# Shaping a minibinder against a transcriptional regulator

The site on this transcriptional regulator poses a double chemical problem. Its beta strands present greasy side chains that need covering, along with backbone groups that need hydrogen-bond partners once water is displaced. The candidate here is a 78-residue minibinder. All the structures and binding outcomes below are predicted, and none is measured.

Target sequence: MKLVLAVIQDADAPGLIRALSENAFEVTKLASTGGFLREGNTTLMIGVGDERLAELKRIVAQACRSRTRLVTPGMPVGEQAETLINEPVEVPVGGAVMFVLGVDEFVRV

Starting binder: ESLEERVYKALESIMNKLKNGEISAQEAFEQLIDLMIEIMEEEGDVVFADDFDEDVNRAFQKLLTKIFKNGVKIRIVQ

Folding the sequences together gives this model.
Amino acid sequence: MKLVLAVIQDADAPGLIRALSENAFEVTKLASTGGFLREGNTTLMIGVGDERLAELKRIVAQACRSRTRLVTPGMPVGEQAETLINEPVEVPVGGAVMFVLGVDEFVRV
Amino acid sequence: ESLEERVYKALESIMNKLKNGEISAQEAFEQLIDLMIEIMEEEGDVVFADDFDEDVNRAFQKLLTKIFKNGVKIRIVQ
Repeated sequence: MKLVLAVIQDADAPGLIRALSENAFEVTKLASTGGFLREGNTTLMIGVGDERLAELKRIVAQACRSRTRLVTPGMPVGEQAETLINEPVEVPVGGAVMFVLGVDEFVRV
Repeated sequence: ESLEERVYKALESIMNKLKNGEISAQEAFEQLIDLMIEIMEEEGDVVFADDFDEDVNRAFQKLLTKIFKNGVKIRIVQ
């Protein structure tokens, strides 16, 4: 058995958690204490059998791959239709770090 | 210096602080998470730390093992 500690961006967390659930991986989402999570990151603990570790890595690599997204800035301000505030911008997204620990047993807390 | 060397030094620094009583197990875990965030931001892509040098992997495993043995509380968010 392995225990995987992973950090990912909040934007990728719903898609990754869904993909892991659909493939029957055990995933626990951790809350950070202290309130210093200003960067919008999600920490996961994933229990996995040794034979499935490569499959887990592929799922994470696909869900969290480096890429760009076009995002539309917030809602228009003011009453004037002439204000241009909705132009899309490219924002880099993606990335993950995984550490693996060997364990005898995985227990959810 | 390389990313692996910087990661190794950071892991040893956290471990030494934990061993010396300068930080609690909870603080050590938070600093480990901060280190992982820094790696992610610097690389901008997926990093599998078990592809790192053996010394880095050993340092990580020792640190996390000591953190859990010192009774870190982990909150599950559902």

At the start, the binder's second helix lies across target Leu5, Val7 and Val97, and its third helix covers target Phe99 and Leu101. Between those helices, a short strand pairs with the backbone of target Ala96 and Met98. The binder's tail runs along target Thr28 to Ala31. Each round makes changes to the working design, meaning the best binder so far.

## Round 1: Gly44Arg

Gly44Arg leaves predicted binding about where it was, so it is not kept. This loop residue hydrogen-bonds to target Ser66 through its backbone, which arginine can also do. The long side chain finds no steady partner, and neighboring binder Asp45 loses its contacts with that serine.

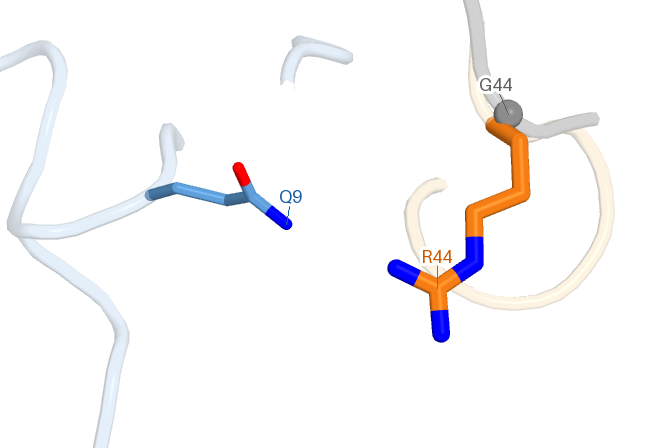
Gly44Arg near target Gln9, with the old residue in gray, the new in orange and the target in blue. These views use one predicted model apiece and draw its polar contacts as dashes; only those that persist from model to model count as bonds in the text.

## Round 2: Glu30Asp

Glu30Asp comes out level and is set aside. On the second helix, glutamate only grazes target Thr33 and Gly34, while the shorter aspartate forms a salt bridge with target Arg38. Exposed charge pairs compete with water, which may be why this one earns so little.

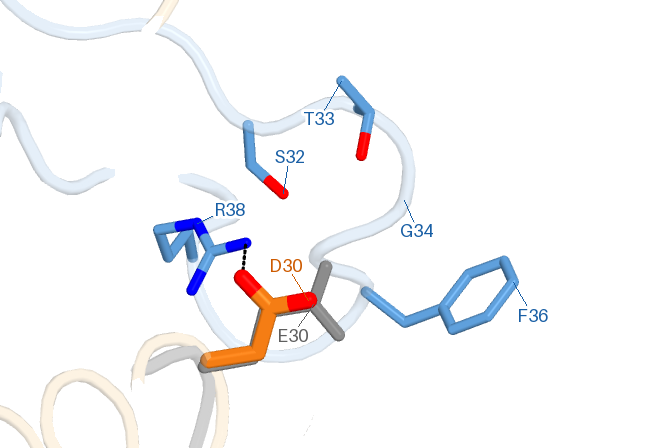
Glu30Asp with target Thr33, Gly34, Phe36 and Arg38.

## Round 3: Ile76Val

With Ile76Val, the prediction hardly moves, and isoleucine stays. The tail isoleucine rests against target Thr28 and Val109, whereas valine, one carbon smaller, holds no steady contact. That packing seems to contribute little.

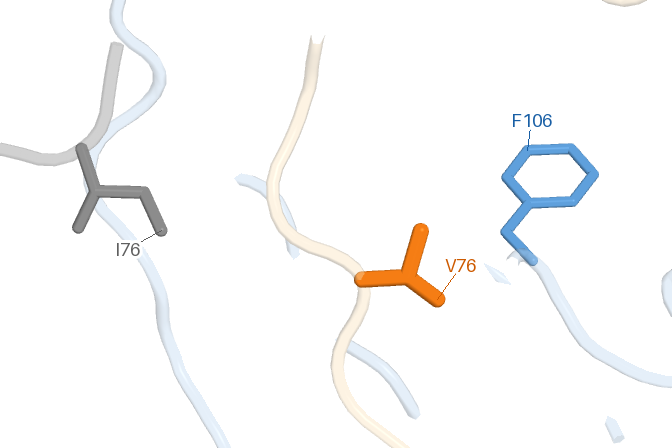
Ile76Val near target Phe106, with the old binder overlaid on the new pose.

## Round 4: Asp34Pro/Gly44Ala/Val46Pro

Asp34Pro/Gly44Ala/Val46Pro is predicted to impair binding and is dropped. Binder Ala44 keeps the bond to target Ser66, and Pro46 meets target Ala61, Cys64 and Ala96 as valine did. Between them, however, binder Asp45 loses its backbone bond to target Ala96. Proline may distort the strand, or the helix at noncontacting binder position 34, but these effects cannot be separated.

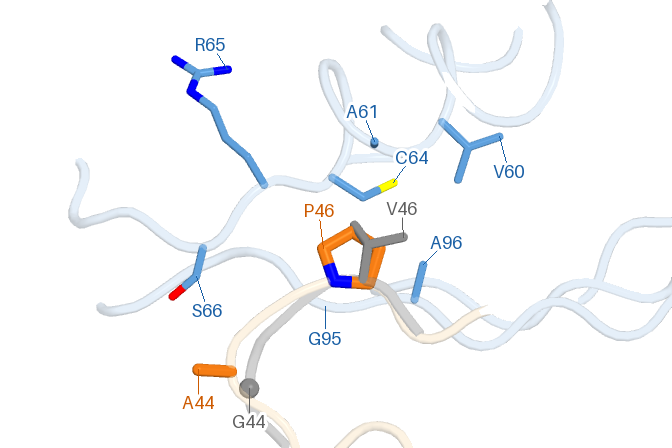
Val46Pro and Gly44Ala beside target Ala61, Cys64, Ser66 and Ala96.

## Round 5: Val47Tyr/Asp50Leu/Val77Glu

Val47Tyr/Asp50Leu/Val77Glu comes out behind in the prediction and is discarded. The pose shifts, and binder Tyr47 leans on target Ala61 and Met98 in place of valine's backbone bonds to target Ala96 and Met98. Binder Leu50 trades a salt bridge with target Lys57 for contact with target Phe99 and a backbone bond to Val100. In the tail, Glu77 lets go of target Lys29 and Ala31. Disrupted strand pairing is a plausible cause.

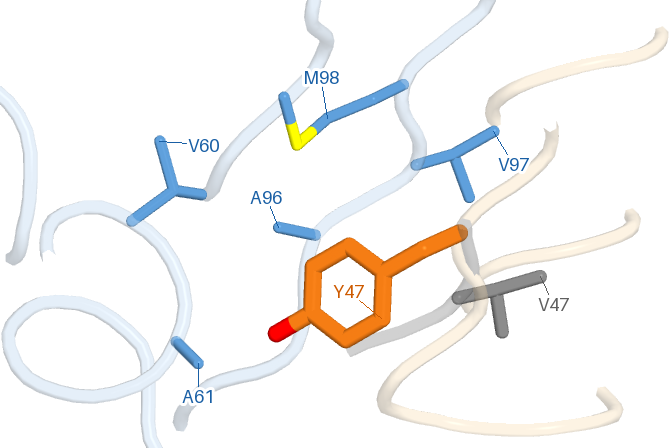
Val47Tyr with target Ala61, Ala96, Val97 and Met98.

## Round 6: Leu32Lys

Leu32Lys is far less likely to bind, by the model, so leucine stays. This second-helix leucine only brushes target Leu5, and the variant cannot be placed reliably, leaving no new contacts to interpret. One inference is that lysine puts a charge in a greasy spot that supports the binder's fold or its interface.

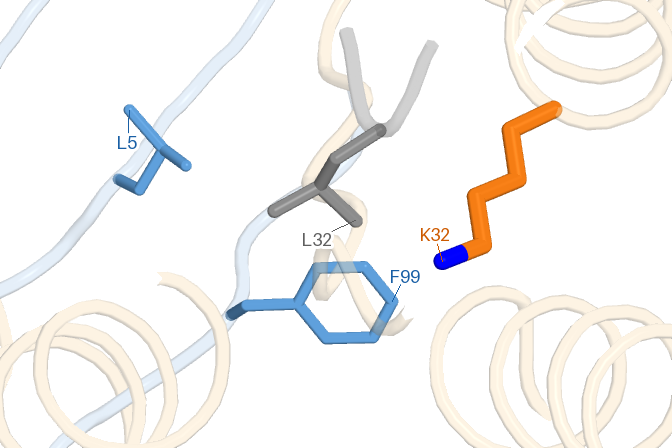
Leu32Lys near target Leu5 and Phe99, with the variant overlaid on the earlier pose.

## Round 7: Asp34Tyr

Predicted binding is essentially unchanged by Asp34Tyr, which is not adopted. Neither side chain makes a lasting target contact from this helix position, so the ring apparently has nothing to bury itself against.

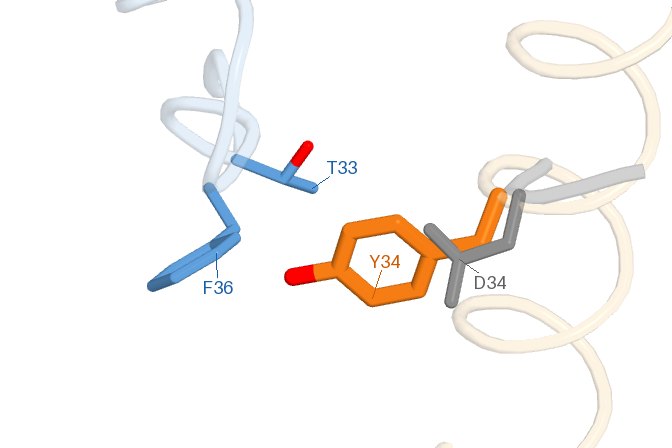
Asp34Tyr with target Thr33 and Phe36.

## Round 8: Ile33Val

Ile33Val roughly ties with the working design, which stands. Isoleucine on the second helix touches target Leu5 and Val7, while valine touches target Leu37 instead. Exchanging one hydrophobic contact patch for another may be an even trade.

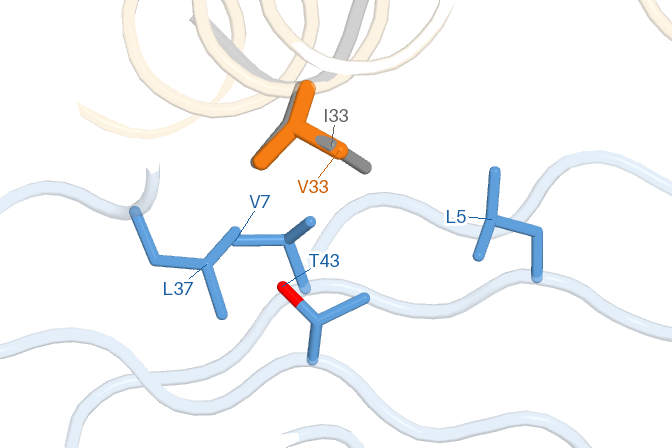
Ile33Val among target Leu5, Val7, Leu37 and Thr43.

## Round 9: Glu30Leu/Met40Thr/Asp45Ser

Glu30Leu/Met40Thr/Asp45Ser is inferior by the score and is not kept. From the second helix, Met40 reaches target Val7, Ile8, Gln9, Gly95 and Ala96, but threonine reaches only Gly95. Binder Ser45 keeps the backbone bond to target Ala96 while losing Ser66, and binder Leu30 picks up target Phe36. The vacated methionine pocket is a likely cost, though it is not tested alone.

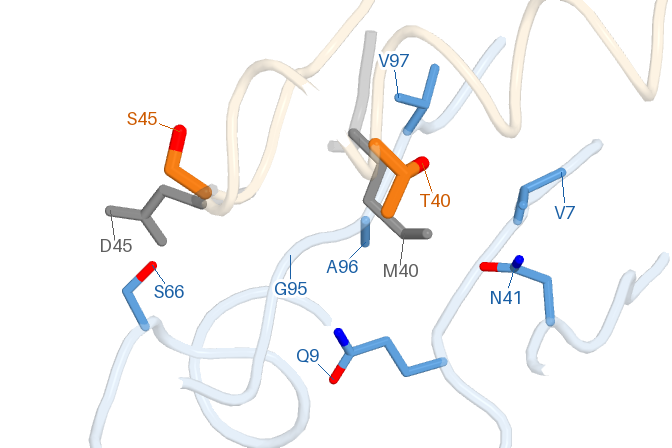
Met40Thr and Asp45Ser with target Val7, Gln9, Ser66, Gly95 and Ala96.

## Round 10: Ile74Gln

Ile74Gln makes no real difference to the prediction and is left out. Isoleucine in the binder's tail contacts target Leu30, while polar glutamine settles on nothing, suggesting that this contact is dispensable.

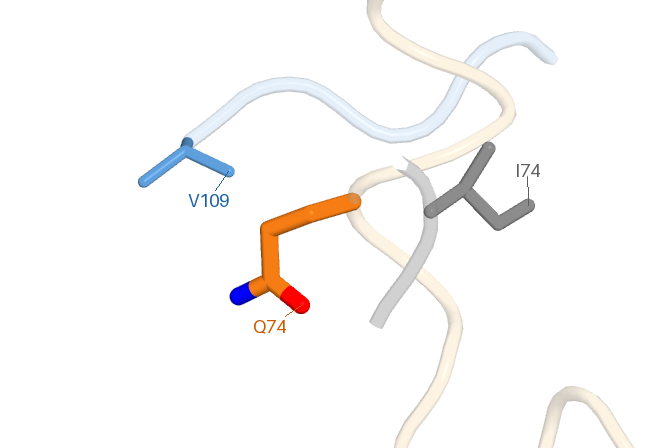
Ile74Gln near target Val109, with the old binder overlaid on the new pose.

## Round 11: Glu30Asp/Ile74Leu/Ile76Val

Glu30Asp/Ile74Leu/Ile76Val is predicted to improve binding and becomes the working design. Binder Leu74 retains target Leu30 and adds Met45, binder Val76 holds target Thr28 but loses Val109, and binder Asp30 merely skims the target. Elsewhere, binder Met40 gains target Val97, and binder Phe52 and Val56 gain target Phe99.

Leucine's different branching may fit this patch better. The other two changes are each neutral alone, which points toward Ile74Leu, but the benefit could depend on the combination.

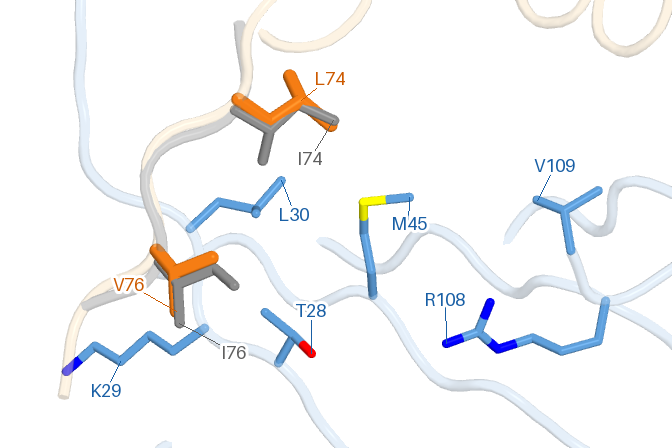
Ile74Leu and Ile76Val with target Thr28, Leu30, Met45 and Val109.

## Round 12: Glu41Gln/Gln61Lys/Leu74His

Predicted binding is weaker with Glu41Gln/Gln61Lys/Leu74His, so none is retained. On the third helix, Gln61 bonds to the backbone of target Val100 and lies against Leu101, while lysine scarcely reaches either. Binder His74 keeps target Leu30 but loses Met45, and binder position 41 remains marginal. Either loss could matter, and new polar contacts to target Arg38 evidently do not compensate.

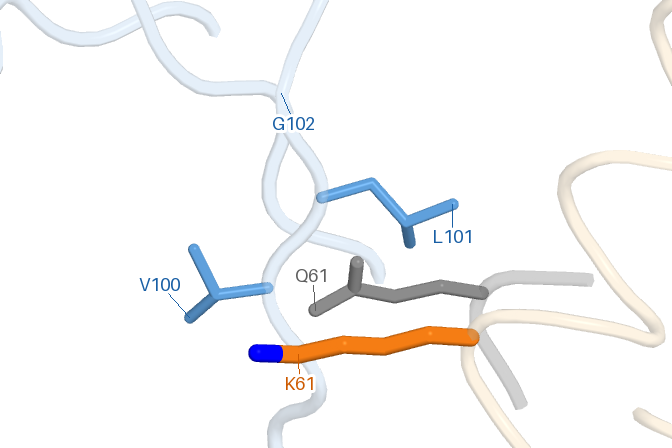
Gln61Lys beside target Val100, Leu101 and Gly102.

## Round 13: Met40Ser/Arg75Tyr/Val77Tyr

Met40Ser/Arg75Tyr/Val77Tyr falls behind in the prediction and is dropped. Both tail tyrosines preserve their backbone bonds and add contacts, Tyr75 with target Thr33 and Tyr77 with target Leu30. Binder Ser40, however, hardly reaches the pocket that methionine fills. As in round 9, a short polar residue there is suspect, although binder Leu74 also loses target Leu30.

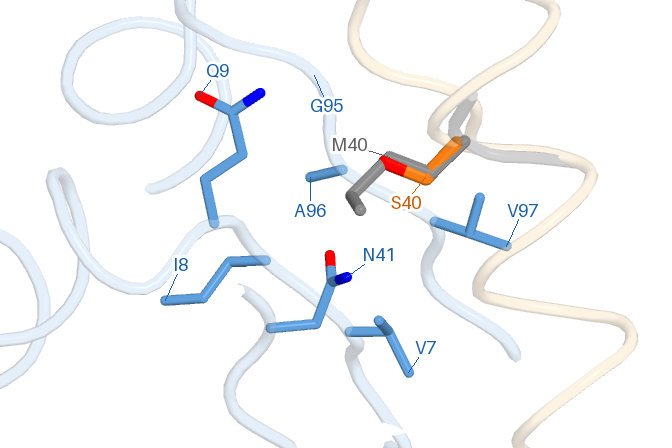
Met40Ser with target Val7, Ile8, Gly95, Ala96 and Val97.

## Round 14: Leu64Met

Leu64Met comes out ahead in the prediction and is carried forward. Both side chains contact target Leu101 from the third helix, so the direct contact does not explain the gain. Flexible methionine may let the helices settle differently. Binder Val7, Leu32 and Asp50 now reach target Phe99, Leu5 and Val100 respectively, although the contacts gained by binder Met40, Phe52 and Val56 in round 11 disappear.

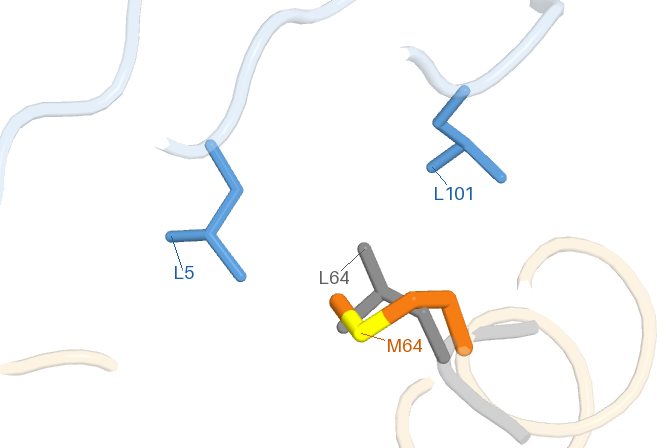
Leu64Met with target Leu5 and Leu101.

## Round 15: Asp45Ala/Ala49Val/Asp50Glu

By the model, Asp45Ala/Ala49Val/Asp50Glu is less likely to bind, and the working design stands. These changes flank the binder's strand. Ala45 loses contact with target Ser66, Val49 adds a backbone bond to target Val100, and Glu50 preserves the salt bridge to target Lys57. The pose shifts, and binder Val47, Phe48 and Asp51 lose contacts, which may outweigh the added bond.

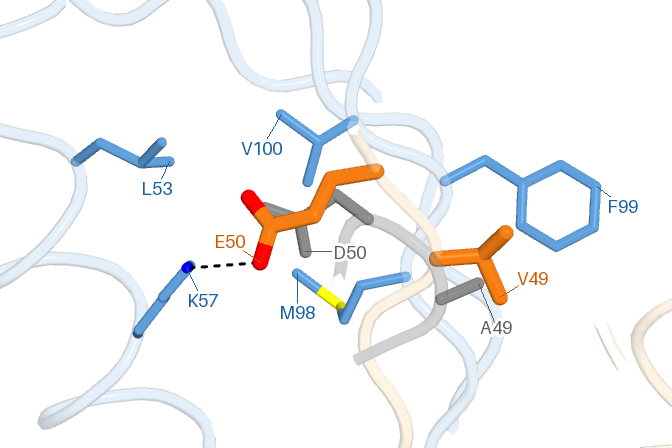
Asp50Glu and Ala49Val with target Lys57, Met98, Phe99 and Val100.

## Round 16: Arg75Glu

Arg75Glu is about even by the score and is not taken up. Glutamate loses arginine's packing against target Ala31 but keeps the backbone bond to it, probably explaining why this tail position tolerates a charge reversal.

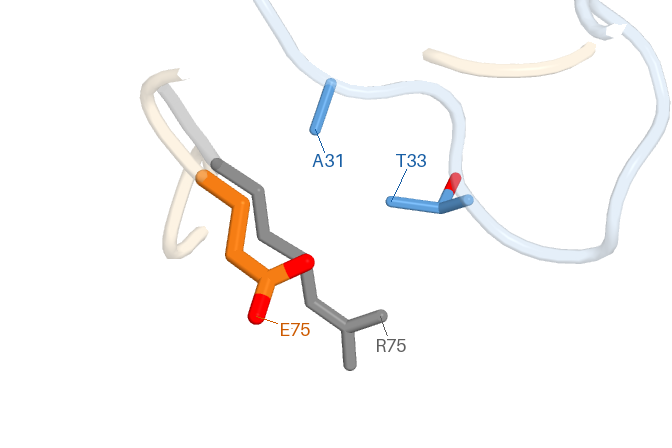
Arg75Glu near target Ala31 and Thr33.

## Round 17: Leu32Ala/Phe48Arg/Val56Leu

Leu32Ala/Phe48Arg/Val56Leu weakens predicted binding and is discarded. Binder Ala32 no longer reaches target Leu5. In the strand, Phe48 covers target Lys57, Ala61 and Met98, whereas arginine keeps only the lysine, bringing like charges together. Binder Leu56 gains target Phe99, apparently too little to offset the lost hydrophobic packing, though no single change can be blamed.

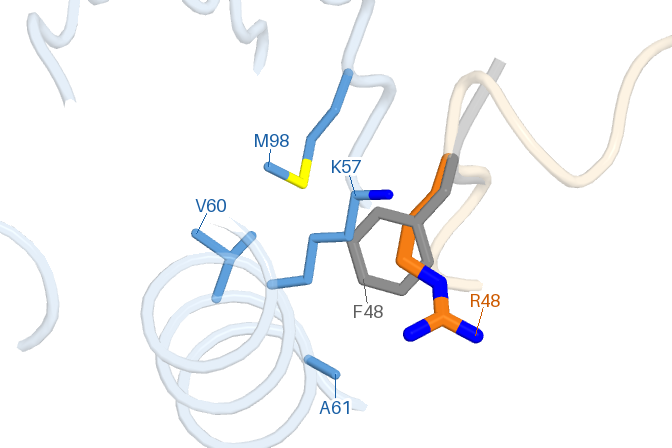
Phe48Arg with target Lys57, Val60, Ala61 and Met98.

## The resulting design and what this target wants

The best design is the one from round 14, carrying Glu30Asp/Leu64Met/Ile74Leu/Ile76Val. Its predicted binding is far stronger than the starting binder's, and its interface is modelled with confidence.

Final binder: ESLEERVYKALESIMNKLKNGEISAQEAFDQLIDLMIEIMEEEGDVVFADDFDEDVNRAFQKLMTKIFKNGVKLRVVQ

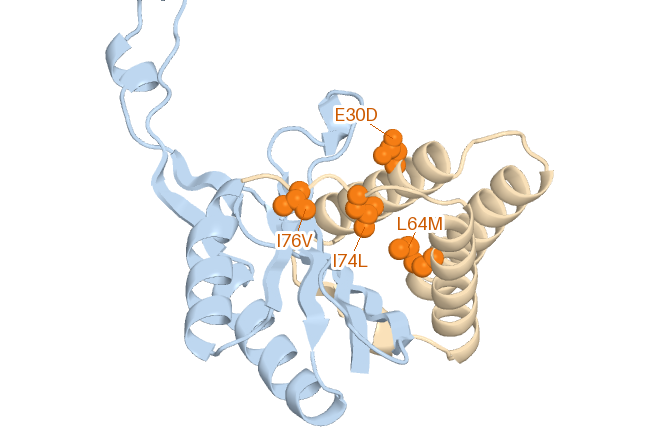
The final complex, with the target in pale blue, the binder in pale orange and side chains that differ from the start as orange spheres.

The predictions favor a hydrophobic helical face with backbone pairing on either side. Binder Phe29, Leu32, Ile33 and Met36 cover the patch around target Leu5, and a long nonpolar side chain at binder position 40 appears to suit the pocket by target Val7 and Gly95. On the third helix, Phe60, Met64 and Phe68 surround target Leu101, with methionine preferred over leucine, while Gln61 bonds to the target backbone.

Binder residues 45, 47 and 49 should stay paired with target Ala96 and Met98, supported by aromatic Phe48 on the binder and acidic side chains near target Lys57. The tail is more forgiving, and does best with its backbone bonds intact and binder Leu74 against target Leu30.

The clearest thing to avoid is lysine at binder position 32. On the less certain evidence of combined changes, the predictions also disfavor prolines in the binder's helix or strand, short polar residues at 40, arginine at 48, and substitutions around the strand that shift the pose.